# Substitutions in a minibinder for a DUF3240 domain-containing protein

The target is a DUF3240 domain-containing protein from Xanthomonadales.

Target sequence: MKHVNLLMASVPEETMATLAAKIFPLLGVASYEERFGSHYVEERYFLGETDQVEVKVMLSDDQDHSDRPFWVRISARGNGMDLGDELIEKLVRERLLPSGLRVARIDKFGQVGERRSDY

Starting binder: SLIKELRYLIEKMRIYVQNKITDDAKMFETVEKLHDFLKEHGKKYLSDKNYKKVSILYKKIKNGEDVLESQELLLDLALEVFKKMVAEEKANQ

Predicted complex (target, then binder):
Amino acid sequence: MKHVNLLMASVPEETMATLAAKIFPLLGVASYEERFGSHYVEERYFLGETDQVEVKVMLSDDQDHSDRPFWVRISARGNGMDLGDELIEKLVRERLLPSGLRVARIDKFGQVGERRSDY
Amino acid sequence: SLIKELRYLIEKMRIYVQNKITDDAKMFETVEKLHDFLKEHGKKYLSDKNYKKVSILYKKIKNGEDVLESQELLLDLALEVFKKMVAEEKANQ
Repeated sequence: MKHVNLLMASVPEETMATLAAKIFPLLGVASYEERFGSHYVEERYFLGETDQVEVKVMLSDDQDHSDRPFWVRISARGNGMDLGDELIEKLVRERLLPSGLRVARIDKFGQVGERRSDY
Repeated sequence: SLIKELRYLIEKMRIYVQNKITDDAKMFETVEKLHDFLKEHGKKYLSDKNYKKVSILYKKIKNGEDVLESQELLLDLALEVFKKMVAEEKANQ
């Protein structure tokens, strides 16, 4: 497993930038930066890395999951940690849910066999 | 609406680009729908050069040739058409 897709909702005032300021500390990522690219909603995203993981914070316009407009993707780096289900479940339950975020995990995002699991 | 249809296809293409999905039946189905959309509706909004690329990029993706790059370039064409369709709609209000 090389990456995990999380879709999230928050309070109406939440923006991609304010969400990024919450997400990176909650996931143990000390620093992050705003990046720009034409293939992203609003043509921007936020990227932070550790030795073991890369975290992107984005917007999603996916109509199939319109109730969760924030997209956080966690990827394992190089020969780093395997992003196993136990680790991800722990991060969501112990860090993300207590912060007030509503979280769904999307397996096989956009593919045959796509599965959404709401927390 | 045509704009809503294209938006849906663009959103799916973003997923495939971001997650590097190169061999999946739903991805191929989305690419085919986007190709057909751009062939039918995109000529008005694209230069002749860019319009000719639509079929080339689709064929590359179908044949497994430079799929990641071809998906990105096809998404670029879709975004160009989308932005122009939205601008045209606003101008007509």

All structures and outcomes here are computed, not measured, and real binding may differ.

## Round 1: p.Arg7Lys and p.Glu72Lys

What do p.Arg7Lys and p.Glu72Lys do to recognition of the target? Predicted recognition suffers badly.

In the starting design, Arg7 on helix 1 only grazes the target's Gln63, while Glu72 on helix 4 rests against the target's His39 and hydrogen-bonds to it through the backbone. The variant cannot be placed reliably, so there are no new contacts to interpret. The starting design remains the running best.

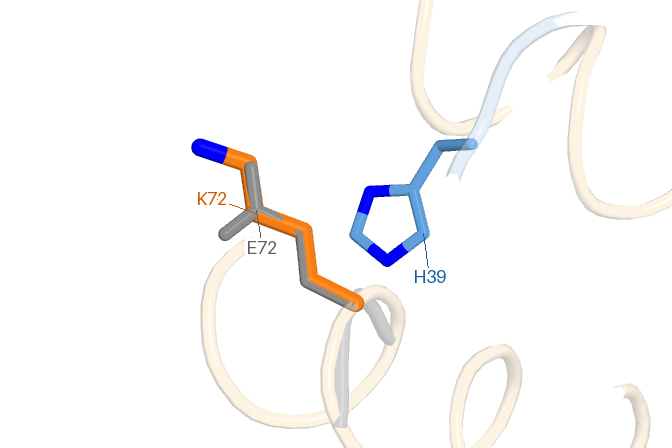
p.Glu72Lys near the target's His39, with the variant laid onto the earlier pose, the old side chain gray, the new one orange and target residues blue. Here and below, any dashes link polar atoms that lie close in one sampled model; the text counts only contacts that most of the models share.

## Round 2: p.Lys12Glu and p.Glu72Ser

Were the binder to carry p.Lys12Glu and p.Glu72Ser, how would it fare? Likely far worse than the running best.

Lys12 on helix 1 forms salt bridges with Asp62 and Asp64 in an acidic target loop, which would plausibly repel a glutamate. Serine at 72 also offers less surface to the target's His39. No dependable pose emerges, and either substitution could be responsible.

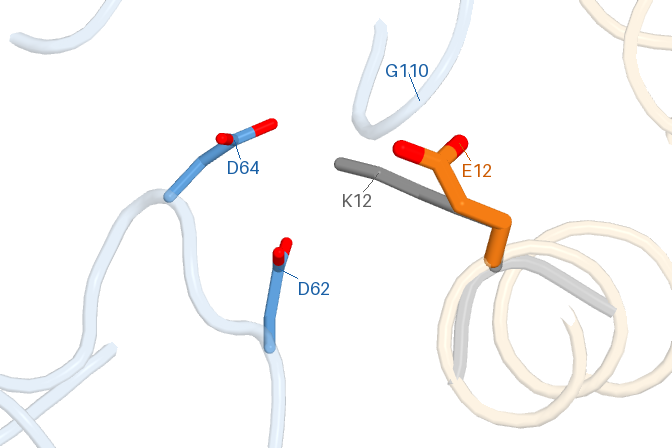
p.Lys12Glu, laid onto the earlier pose, with the target's Asp62, Asp64 and Gly110.

## Round 3: p.Glu11Asn and p.Asn19Glu

Does the variant with p.Glu11Asn and p.Asn19Glu improve binding? No, it is a predicted regression.

Both sit on helix 1. Glu11 lies against the target's like-charged Asp61 and Asp62, bonding to the latter's backbone; Asn11 bonds to the target's His39 backbone instead. Asn19 hydrogen-bonds to the target's His3; Glu19 keeps only the packing there, but bonds to Asn5 and forms a salt bridge with Arg73.

That sounds attractive, but the pose shifts. Although the binder's Arg7 gains a salt bridge to Asp61, its Lys12 loses Asp64 and its Arg14 loses a bond to the His39 backbone. The rearrangement may cost more than it brings.

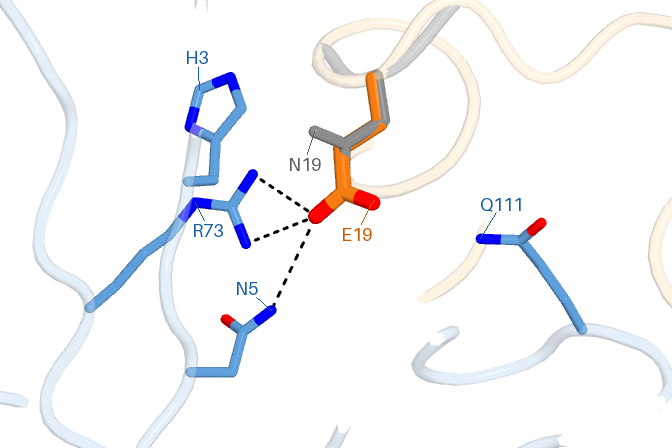
p.Asn19Glu with the target's His3, Asn5, Arg73 and Gln111, the old binder laid onto the new pose.

## Round 4: p.Glu11Gln and p.Gln18His

How do p.Glu11Gln and p.Gln18His alter the interaction? The modelled interaction is enhanced.

Gln11 keeps glutamate's length without its charge, and hydrogen-bonds to the backbone of the target's Asp61 and Gln63. Further along helix 1, Gln18 bonded to the target's Tyr40 and Lys56 and lay against Met58 and Trp71. His18 trades those bonds for one to the His39 backbone, nestles against His39, Tyr40 and Trp71, and keeps its own backbone bond to Arg73.

Relief of charge repulsion and a ring among aromatic neighbours could both help, though their shares cannot be separated. This variant becomes the running best.

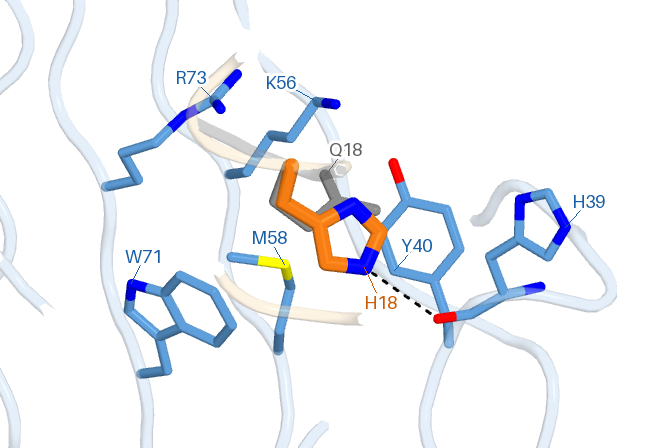
p.Gln18His with the target's His39, Tyr40, Lys56, Met58, Trp71 and Arg73.

## Round 5: p.Asp24Leu

Is binding better after p.Asp24Leu, or not? It is predicted to be much worse.

Asp24, in the binder loop after helix 1, touches the target's Gln111 and hydrogen-bonds to the Val112 backbone. Leucine's side chain cannot hydrogen-bond and finds no lasting partner. The binder's Lys26 also loses Val112, and its Arg14 loses a salt bridge to Asp61. The short, polar aspartate appears to secure this edge of the interface, so it stays.

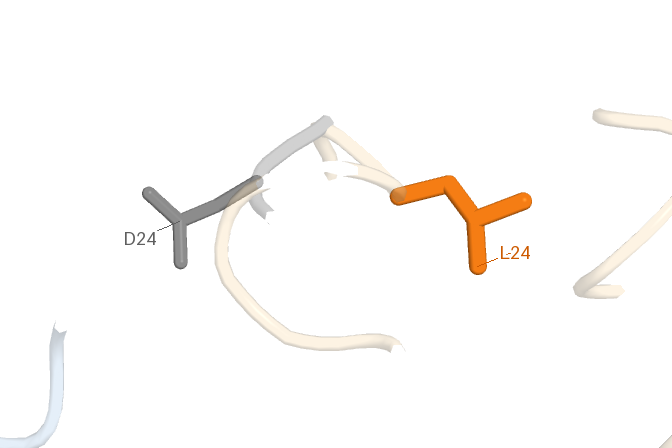
p.Asp24Leu, the old binder laid onto the new pose, with no target residue near enough to draw.

## Round 6: p.Gln11Met and p.Asp76Phe

What happens to recognition with p.Gln11Met and p.Asp76Phe? It falls sharply in the prediction.

Met11 lies against the target's Asp61 and Asp62 without glutamine's hydrogen bonds. On helix 4, Asp76 bonded to the target's His39, whereas Phe76 merely brushes Ser38 and His39. The binder's Arg14 loses its salt bridge too. Both substitutions replace polar bonding with greasy surface, so either may explain the drop.

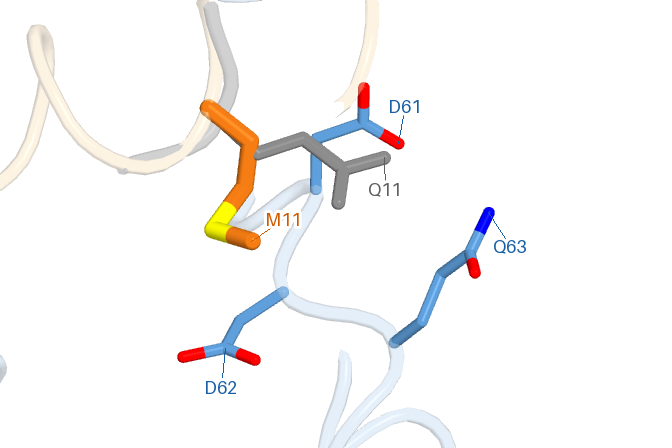
p.Gln11Met with the target's Asp61, Asp62 and Gln63.

## Round 7: p.Gln11Tyr

How would a binder carrying p.Gln11Tyr compare with the running best? It would likely do far worse.

Tyr11 hydrogen-bonds to the target's Ser60 and leans on Asp61 and Asp62, but glutamine's bonds to the loop backbone are gone. The binder's Arg7 gains a salt bridge to Asp61, while its Lys12 loses those to Asp62 and Asp64. The bulky ring probably disturbs how helix 1 meets the acidic loop.

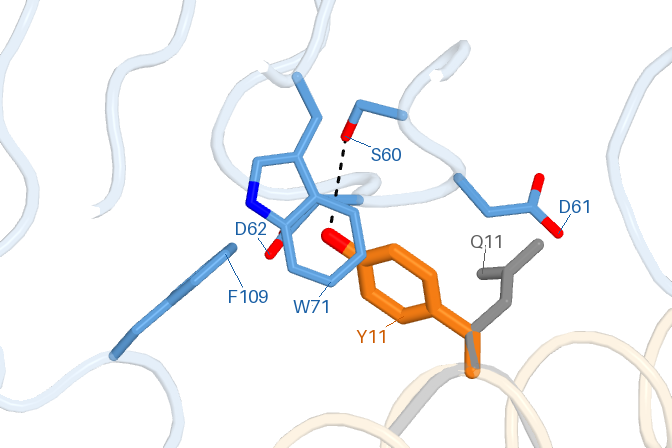
p.Gln11Tyr with the target's Ser60, Asp61, Asp62, Trp71 and Phe109, the old binder laid onto the new pose.

## Round 8: p.Gln11Arg and p.Asp24Glu

Are p.Gln11Arg and p.Asp24Glu an improvement? No, the prediction is a large regression.

Arg11 forms a salt bridge with the target's Asp61 and keeps the bond to its backbone, but not the bond to Gln63. Glu24, one carbon longer than aspartate, loses the target's Val112 and scarcely reaches Gln111, which the binder's Lys26 also releases. Together with round 5, this suggests that position 24 needs the right length as well as polarity, though Arg11 may share the blame.

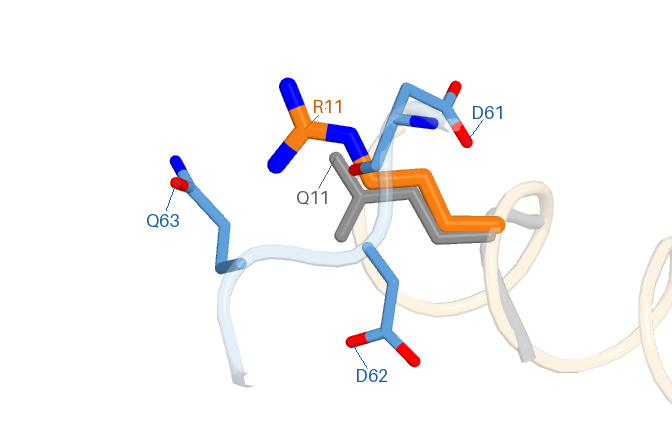
p.Gln11Arg with the target's Asp61, Asp62 and Gln63.

## Round 9: p.Ile21Val and p.Lys26Arg

How does the interaction change with p.Ile21Val and p.Lys26Arg? It is predicted to be essentially unaltered.

In the binder loop, Val21 touches the target's Gln111 as isoleucine did. On helix 2, Arg26 keeps lysine's contacts with the target's Gln111 and Val112 and adds a bond to the Gln111 backbone, while the binder's Gln11 stops packing against Gln63. These conservative substitutions seem tolerated together, but are not carried forward.

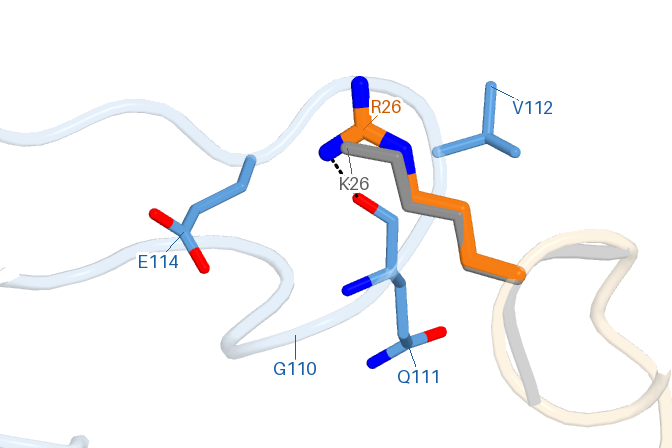
p.Lys26Arg with the target's Gly110, Gln111, Val112 and Glu114.

## Round 10: p.Lys83Arg

Is binding any better after p.Lys83Arg? Not better; predicted binding is about the same.

Lys83 on helix 4 forms a salt bridge with the target's Glu43, while Arg83 holds no consistent contact. That bridge probably contributes little, as is common for exposed charge pairs. The running best keeps its lysine.

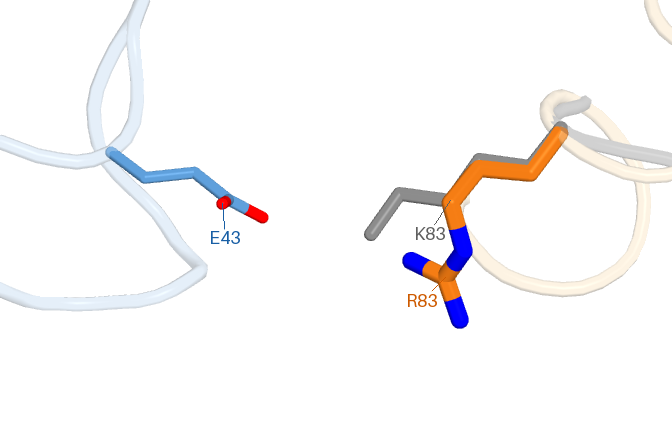
p.Lys83Arg with the target's Glu43.

## Round 11: p.Leu75Phe

What is the effect of p.Leu75Phe on recognition? Predicted recognition improves.

Leu75 on helix 4 rests against the target's His39, and so does Phe75. The binder's Asp76 stops packing against that histidine but keeps its hydrogen bond. No new partner explains the gain; a broad aromatic face may simply suit the histidine ring better. Phe75 joins Gln11 and His18 in the running best.

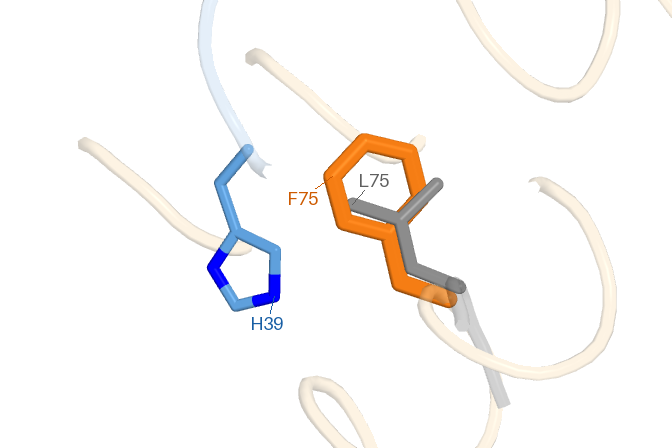
p.Leu75Phe with the target's His39.

## Round 12: p.Gln11Leu

Were the binder to carry p.Gln11Leu, how would it fare? Likely worse than the running best.

Leu11 touches the target's Asp61, Asp62 and Gln63 but makes neither of glutamine's hydrogen bonds, and the binder's Ile15 loses contact with Asp62. Leucine is also uncharged, so avoiding repulsion is apparently not enough: the amide's bonds to the loop backbone seem to matter.

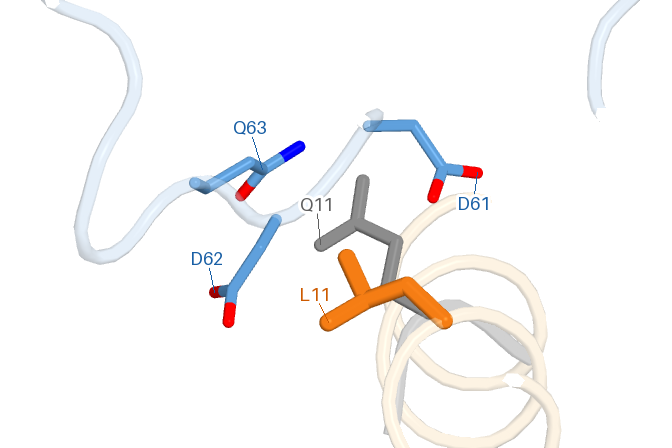
p.Gln11Leu with the target's Asp61, Asp62 and Gln63.

## Round 13: p.Phe75Lys

Does p.Phe75Lys improve binding? No, it is modelled as a major regression.

Unlike phenylalanine, Lys75 does not settle against the target's His39 or anything else. The binder's Glu72 also loses His39, and its Asn19 loses a bond to the target's Asn5. A flexible, charged chain seems a poor replacement for a nonpolar surface beside this histidine.

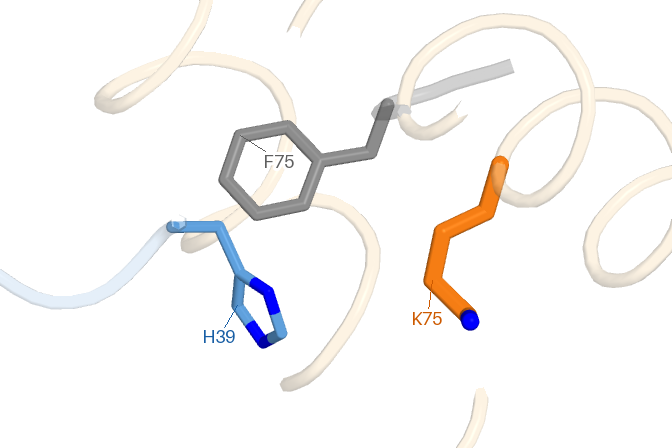
p.Phe75Lys with the target's His39.

## Round 14: p.Gln11His and p.Phe75Met

What do p.Gln11His and p.Phe75Met do to the interaction? The predicted interaction is greatly diminished.

His11 keeps the bond to the target's Asp61 backbone but loses Gln63, and the binder's Ile15 comes away from Asp62. Met75 still touches the target's His39, though without an aromatic ring. Each may be a partial stand-in for the residue it replaces, and the cost cannot be divided between them.

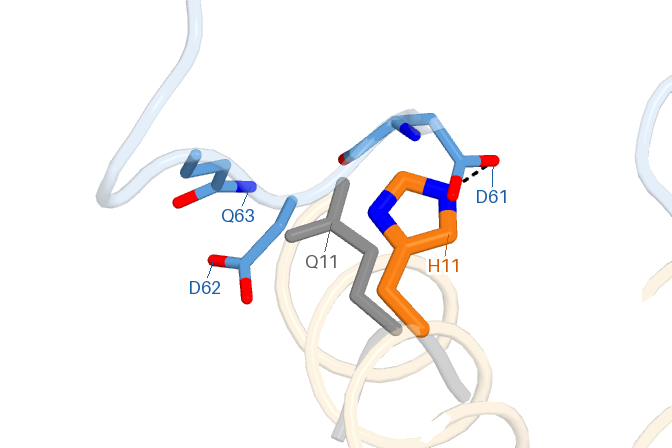
p.Gln11His with the target's Asp61, Asp62 and Gln63.

## Round 15: p.Glu72Gln and p.Leu79Phe

Is binding better after p.Glu72Gln and p.Leu79Phe, or not? It is expected to be worse.

Both are on helix 4. Gln72 lies against the target's His39 as glutamate did, and adds a hydrogen bond through its own backbone. Leu79 only skimmed the target's Ser38 and His39, and Phe79 has no stable contact. The binder's Lys83 loses Glu43, but that cost little in round 10, so the contacts do not readily explain the decline.

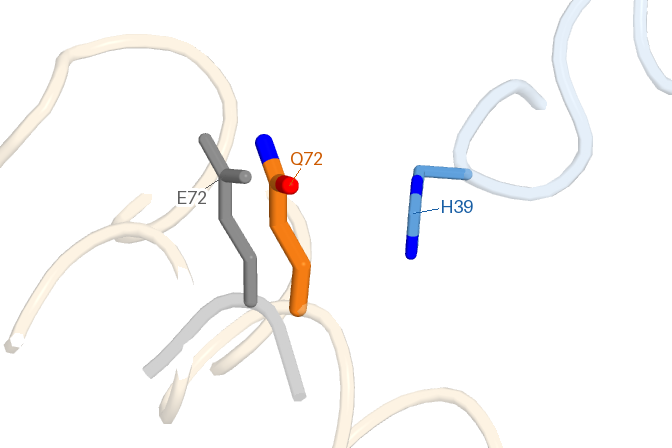
p.Glu72Gln with the target's His39.

## Round 16: p.Gln11Glu and p.His18Gln

How do p.Gln11Glu and p.His18Gln affect recognition? Predicted recognition suffers severely.

These undo round 4 while retaining Phe75. Glu11 bonds to the target's Gln63, but loses the bonds to the loop backbone and puts negative charge beside Asp61 again. Gln18 bonds to the target's His39 backbone and still touches Tyr40 and Trp71, but gives up histidine's packing against His39 and Met58. The binder's Asn19 and Lys26 also lose Asn5 and Gln111, respectively. The result supports Gln11 and His18 as a pair.

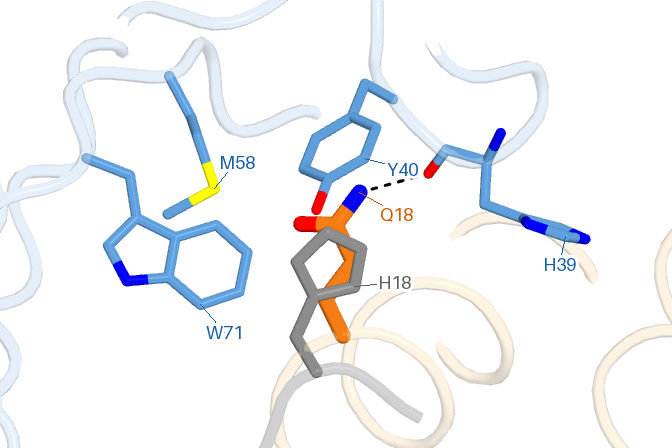
p.His18Gln with the target's His39, Tyr40, Met58 and Trp71.

## The final design

The best design overall comes from round 11 and carries p.Glu11Gln, p.Gln18His and p.Leu75Phe. It is predicted to bind far better than the starting design, with a confidently modelled interface.

Final binder: SLIKELRYLIQKMRIYVHNKITDDAKMFETVEKLHDFLKEHGKKYLSDKNYKKVSILYKKIKNGEDVLESQELLFDLALEVFKKMVAEEKANQ

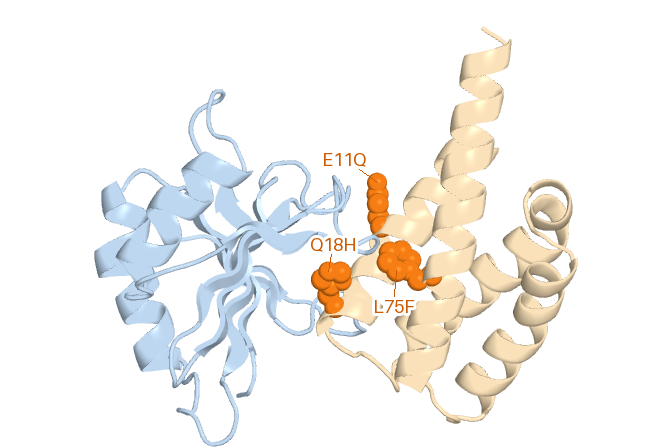
The whole final complex, with the target pale blue, the binder pale orange and side chains that differ from the start as orange spheres.

## What this target wants

At the target's acidic loop, Asp61 to Asp64, the predictions favor glutamine at binder position 11, a neutral amide that bonds to the backbone of both Asp61 and Gln63. The binder's Lys12 and Arg14 supply positive charge alongside it.

Around the target's His39, they favor rings: histidine at binder position 18, which also meets Tyr40, Met58 and Trp71, and phenylalanine at 75. The binder's Glu72 and Asp76 complete this patch, although neither was changed alone.

At the target's Phe109 to Val112 loop, they favor the short Asp24 of the binder, supported by Ile21 and Lys26, which tolerate conservative replacement. The binder's Ile15 and Tyr16 also contact this loop but were never varied. Its Asn19 bonds to the target's His3, Asn5 and Arg73, while the salt bridge from its Lys83 appears dispensable.

The predictions argue against leucine or tyrosine at binder position 11, leucine at 24 and lysine at 75. On the weaker evidence of paired substitutions, they also discourage negative charge facing the acidic loop and a longer side chain at 24. A new salt bridge is not enough to recommend a design if established contacts give way around it.